The target was a lipocalin-like domain-containing protein from Pezizomycotina.

Target sequence: MSVEEFREKILGAWQLLSYRAEPVNGDEPIYPFTKNAQGIVIYSYDGYLSAQLMAPGRVPFHTSDRLAGTEKELADGLRTYMAYSGKFSVYRGLDGHPRLLHGMQVSSFPNWIGDTQERVAKIEGDILILSPADPVSLAGKIVRPVLQLRKL

Starting minibinder sequence: SEEEADAQRFRKNAKYAIKKAKREGKMTNAQILAMMIVKLAKTAEVNELSPETIQELLEFLKREVA

All structures and binding outcomes described here are computed predictions, with no experimental measurements behind them.

## Variant 1: N13H/V46T

With N13H/V46T, the binder's engagement with the target was predicted to be preserved. Binder H13 still packed against target G114 and D115 and hydrogen-bonded to the N111 backbone, but lacked asparagine's bond to the I113 backbone. The more polar T46 stayed against target K87 and F88, trading contact with L101 and T116 for a hydrogen bond to S89. The starting design remained the template, the best design so far and the basis for the next variant.

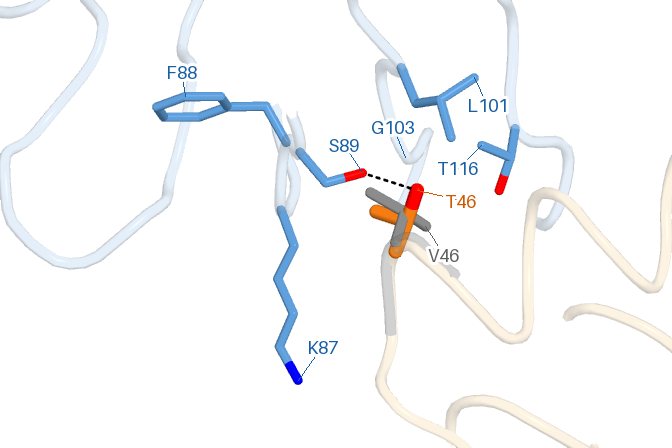
V46T near target K87, F88, S89, L101 and T116, with the old side chain in gray, the new one in orange and target residues in blue. Dashes in these pictures mark polar contacts in a single prediction; the discussion ignores those that don't recur across predictions.

## Variant 2: T43Y/N47D

T43Y/N47D seemed to diminish predicted affinity greatly. In the template's second helix, T43 hydrogen-bonded to target T116, while N47 only grazed target K87. The variant could not be placed reliably on the target. A bulky ring may have fitted poorly in threonine's place, although this pair did not separate the two mutations.

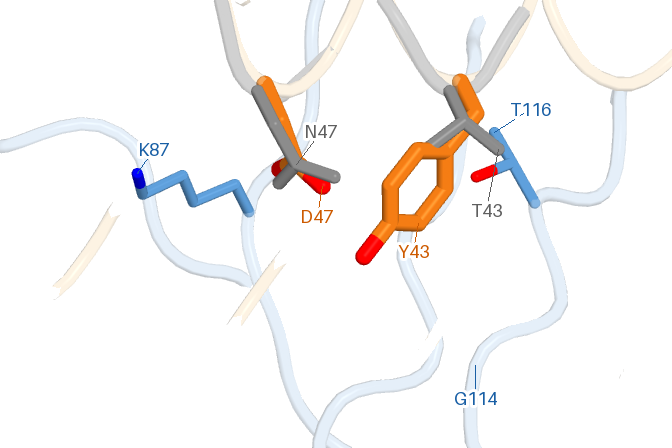
T43Y/N47D laid onto the template's pose, with target K87, G114 and T116.

## Variant 3: D6Q

In the D6Q variant, predicted recognition of the target was far poorer, and no dependable bound structure emerged. Binder D6, in the first helix, had made only marginal contact with target K87, so packing hardly explained the loss. Its negative charge may have attracted that lysine, which neutral glutamine could not do as well.

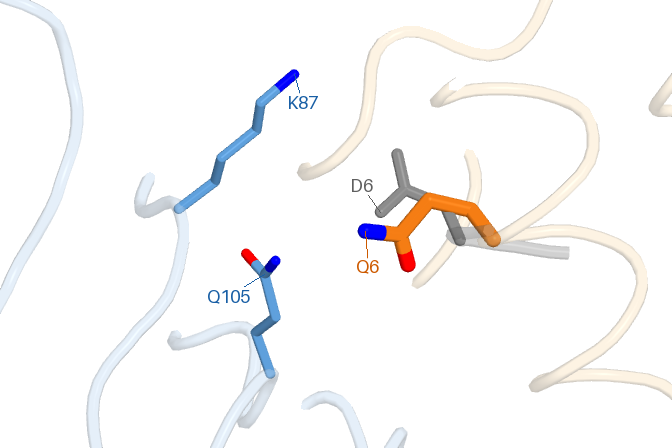
D6Q beside target K87 and Q105.

## Variant 4: R9Y/E45H

After R9Y/E45H, the binder was expected to hold the target more loosely than the template did. Binder R9 had lain against target Q105 and I113, and binder E45 against target L101. The new contacts were uncertain, but rigid rings may have followed these surfaces less well than the long, flexible side chains they replaced.

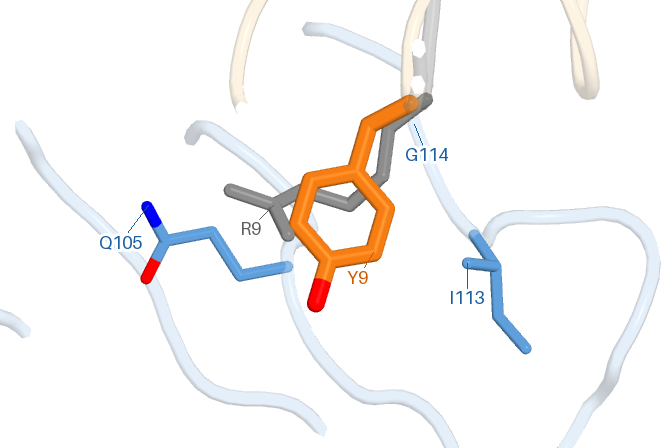
R9Y with target Q105, I113 and G114.

## Variant 5: E2H/N13I

Taking on E2H/N13I impaired the binder's modelled engagement and left its placement unresolved. Binder E2 had formed a hydrogen bond to target Y48 and a salt bridge with K87. Histidine lacks the negative charge for that bridge, and the isoleucine side chain cannot reproduce the hydrogen bonds from binder N13 to the target backbone. Either loss could have been responsible.

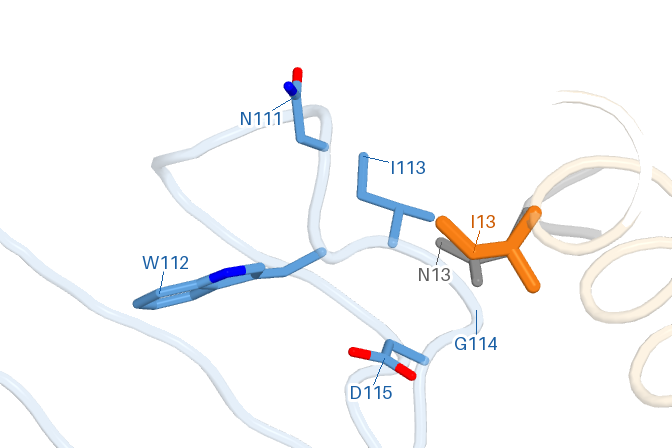
N13I beside target N111 through D115.

## Variant 6: N13H

N13H alone appeared to enhance predicted affinity. Binder H13 kept the hydrogen bond to the target N111 backbone and the packing against G114 and D115, while exchanging the bond to I113 for one to D115. Its ring may have covered this stretch more fully while still offering polar contacts. Variant 1 differed only by V46T and showed no gain, suggesting that nonpolar valine suited the patch around target F88 and L101 better than threonine. N13H was carried forward in the new template.

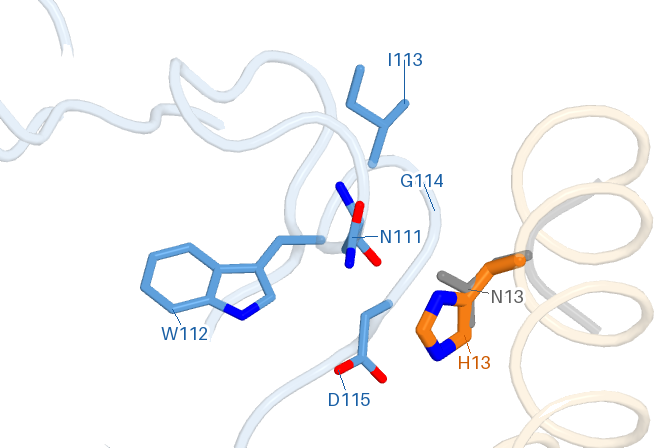
N13H with target N111, W112, I113, G114 and D115.

## Variant 7: A17V/P51K

In the A17V/P51K variant, computed recognition was about the same as the template's. Neither binder position, in the first and third helices respectively, contacted the target consistently before or after mutation. Elsewhere, binder D6 gained a salt bridge with target K87, and binder R9 lost contact with target I113. The mutations were not retained.

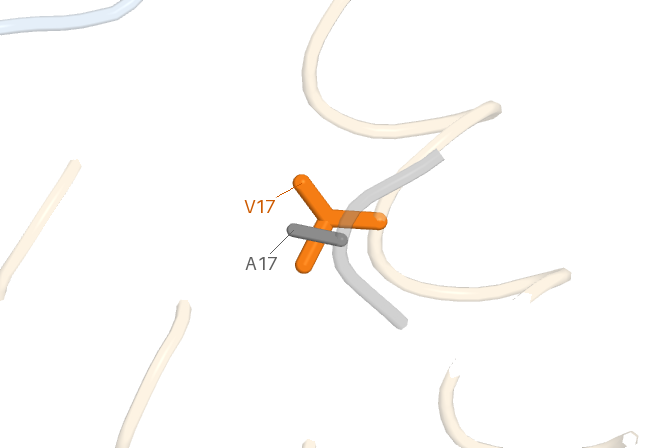
A17V, with no target residue close enough to be drawn.

## Variant 8: E45D/V46L

After E45D/V46L, the predicted hold on the target was much looser than the template's, with no reliable binding geometry. Binder V46 had nestled among target K87, F88, L101 and T116, and binder E45 had also touched L101. Leucine may have been too large for this site despite being hydrophobic, or the shorter aspartate may have fallen short of L101.

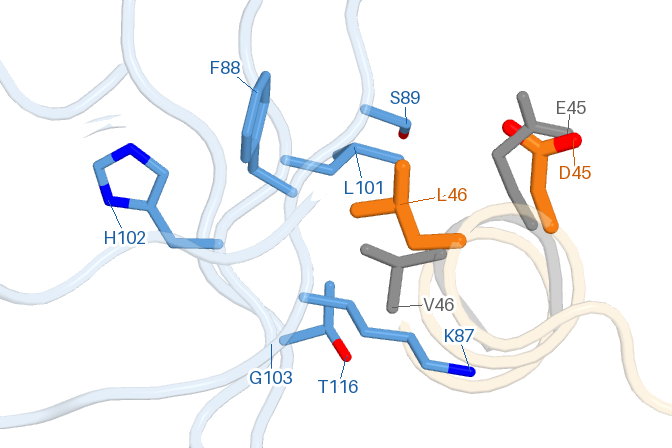
E45D/V46L laid onto the template's pose, near target K87, F88, L101 and T116.

## Variant 9: R9H/Y16G

With R9H/Y16G, engagement was expected to be severely impaired, and the complex could not be modelled with confidence. Binder Y16 had both packed against and hydrogen-bonded to target N111. Glycine removed that side chain and may also have destabilized the first helix. Histidine at binder position 9 offered less reach toward target Q105 than arginine, another possible cost.

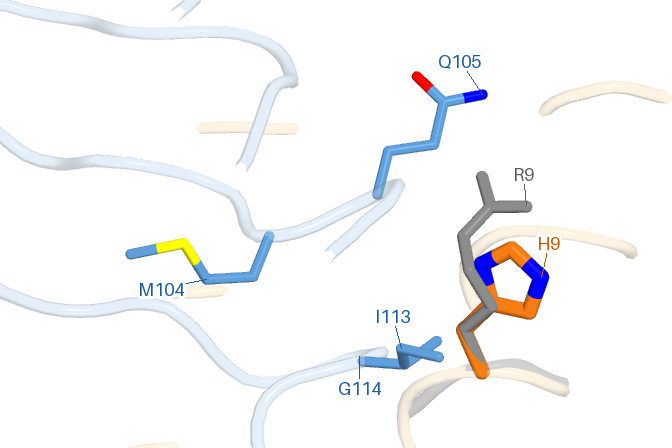
R9H near target M104, Q105, I113 and G114.

## Variant 10: Y16H/K42H

Y16H/K42H seemed to reduce computed affinity sharply and gave no trustworthy pose. Binder K42 had lain along target L101 and T116 and formed a salt bridge with E118, a dual role suited to lysine's hydrocarbon stem and charged tip. Shorter, mostly neutral histidine probably filled that role poorly, and at binder position 16 it may have missed tyrosine's contacts with target N111.

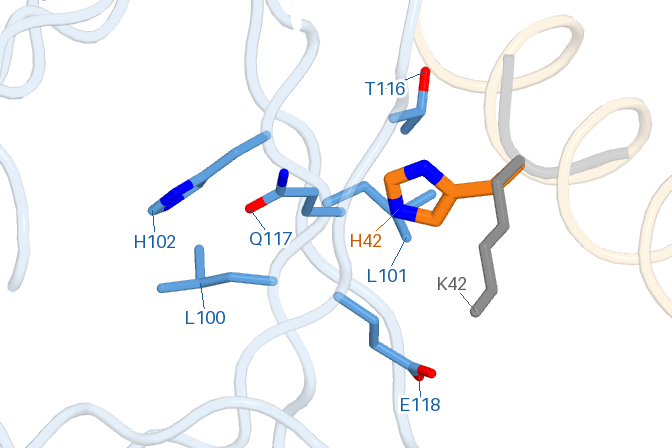
K42H laid onto the template's pose, near target L101, T116 and E118.

## Variant 11: T43Y

In the T43Y variant, modelled recognition was much poorer. Binder Y43 rested against target G114, but the hydrogen bond from T43 to target T116 was gone. The new packing evidently did not compensate, suggesting that the site favored a small hydrogen-bonding side chain. T43Y alone could thus have accounted for the loss in variant 2, leaving the effect of N47D unknown.

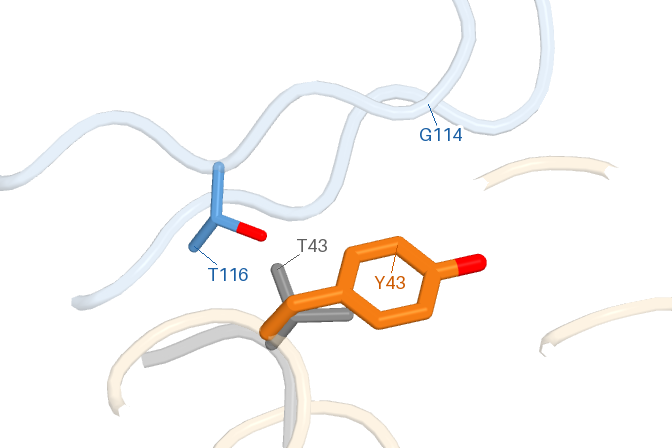
T43Y with target G114 and T116.

## Variant 12: H13W/R23A

After H13W/R23A, the binder was predicted to hold the target more tightly than the template did. Binder W13 retained the hydrogen bond to the target N111 backbone and the packing against G114 and D115, but lost histidine's bond to D115. Binder position 23 made no lasting contact as either residue. Elsewhere, binder D6 gained a salt bridge with target K87, and binder K39 a hydrogen bond to the target T116 backbone.

The broad indole may have suited the surface at target G114, where no side chain covers the backbone, although neither mutation was tested alone. Both entered the template.

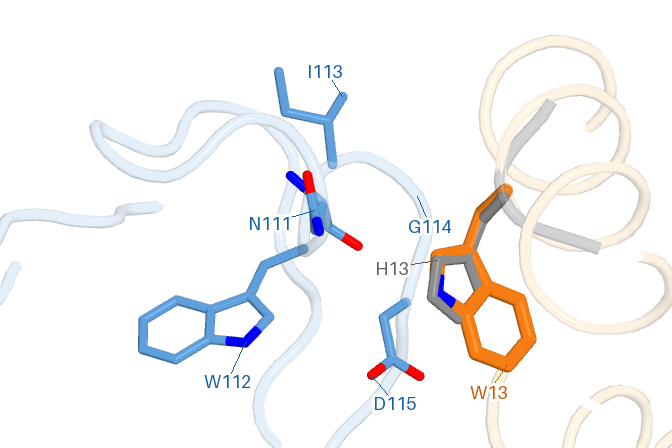
H13W beside target N111 through D115.

## Variant 13: K19R/E48G

Adding K19R/E48G enhanced the binder's predicted engagement. Neither position 19, in its first helix, nor position 48, in the loop after its second, touched the target consistently before or after mutation, so the contacts did not explain the gain. An indirect effect on the binder's conformation was possible. Both mutations were carried forward.

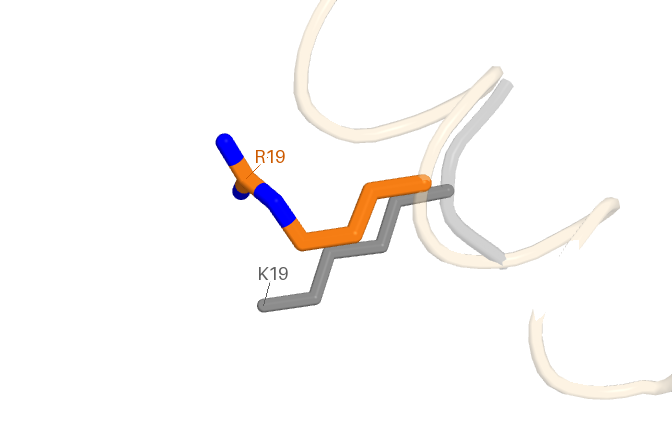
K19R, with no target residue near enough to be shown.

## Variant 14: F10N/N47L

F10N/N47L appeared to diminish predicted affinity greatly, and the bound arrangement was uncertain. Binder F10 and N47 had only brushed target G114 and K87, respectively, so direct contacts offered little explanation. Phenylalanine may have supported the binder's own fold, or leucine may have been unfavorable near the charged K87.

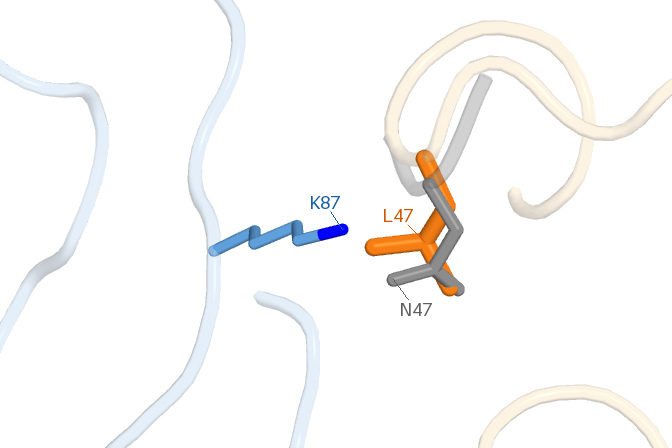
N47L laid onto the template's pose, beside target K87.

## Variant 15: E2D/V46Q

In the E2D/V46Q variant, recognition was computed to be far poorer, without a well-defined complex. Aspartate kept the charge of binder E2 but may have been too short to reach target Y48 and K87. Glutamine put a longer, polar side chain where binder V46 had fitted against target F88 and L101. A cost there would agree with the other mutations at position 46, but it was not isolated.

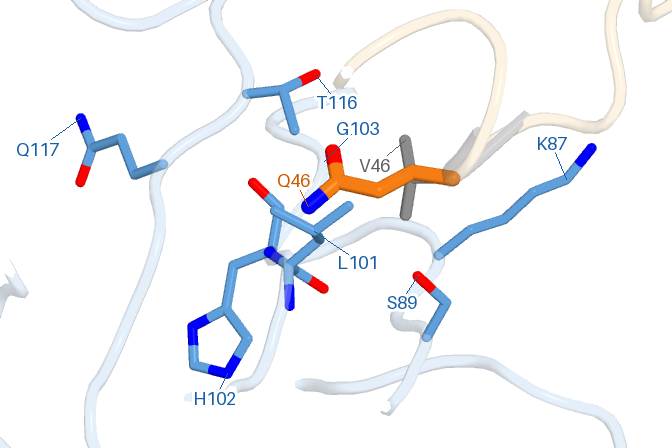
V46Q laid onto the template's pose, near target K87, S89, L101 and T116.

## Variant 16: R9M/F10I

After R9M/F10I, the binder was expected to hold on far more loosely than the template did, and its new contacts could not be established. Methionine removed the charge and hydrogen-bond donors of binder R9, which had rested against target Q105. Isoleucine kept binder position 10 hydrophobic but replaced the ring near target G114 with a branched side chain. Either change may have mattered.

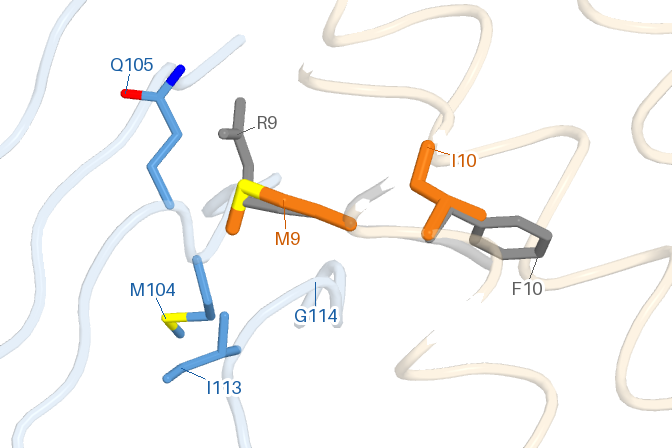
R9M/F10I laid onto the template's pose, with target M104, Q105, I113 and G114.

## Final design

Variant 13 was the best design overall and was predicted to bind far better than the starting design, from which it differed by N13W/K19R/R23A/E48G.

Final sequence: SEEEADAQRFRKWAKYAIRKAKAEGKMTNAQILAMMIVKLAKTAEVNGLSPETIQELLEFLKREVA

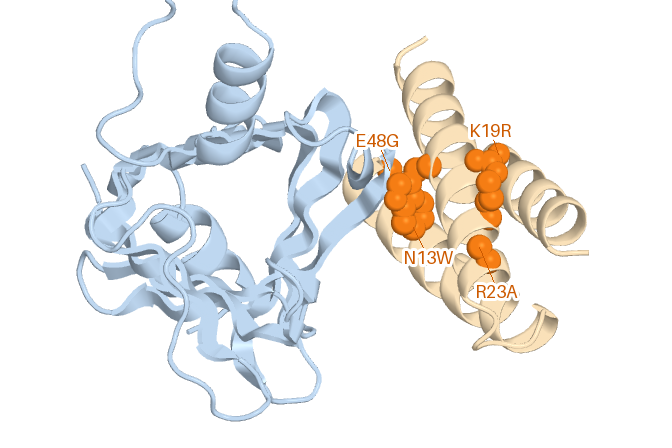
The final complex, with the target in pale blue, the binder in pale orange and side chains that differ from the start as orange spheres.

## What the predictions favored

The final interface was modelled with confidence and rested on two binder helices. On the first, the predictions favored acidic E2 and D6 paired with target K87, with E2 also bonding to target Y48. Binder R9 supplied a long side chain against target Q105, and binder Y16 a hydrogen-bonding aromatic one at target N111. At binder position 13, the best designs placed a nitrogen-containing ring, histidine or tryptophan, over target G114 and D115. Tryptophan kept this packing in the final model, though its bond to the N111 backbone was no longer seen.

On the second helix, the favored arrangement paired binder K39 and K42 with the acidic target residues D115 and E118, respectively, with both lysines also contacting target T116. The binder's small, polar T43 hydrogen-bonded to target T116, its E45 lay against target L101, and its compact, nonpolar V46 sat among target K87, F88, L101 and T116.

The clearest binder changes to avoid were neutral glutamine at position 6, bulky tyrosine at 43 and, by comparison between variants, polar threonine at 46. Every variant that altered E2, R9, F10, Y16, K42, E45 or N47 was also predicted to bind more weakly, as were those with a larger residue at 46, but these mutations came in pairs and their individual costs remained unknown.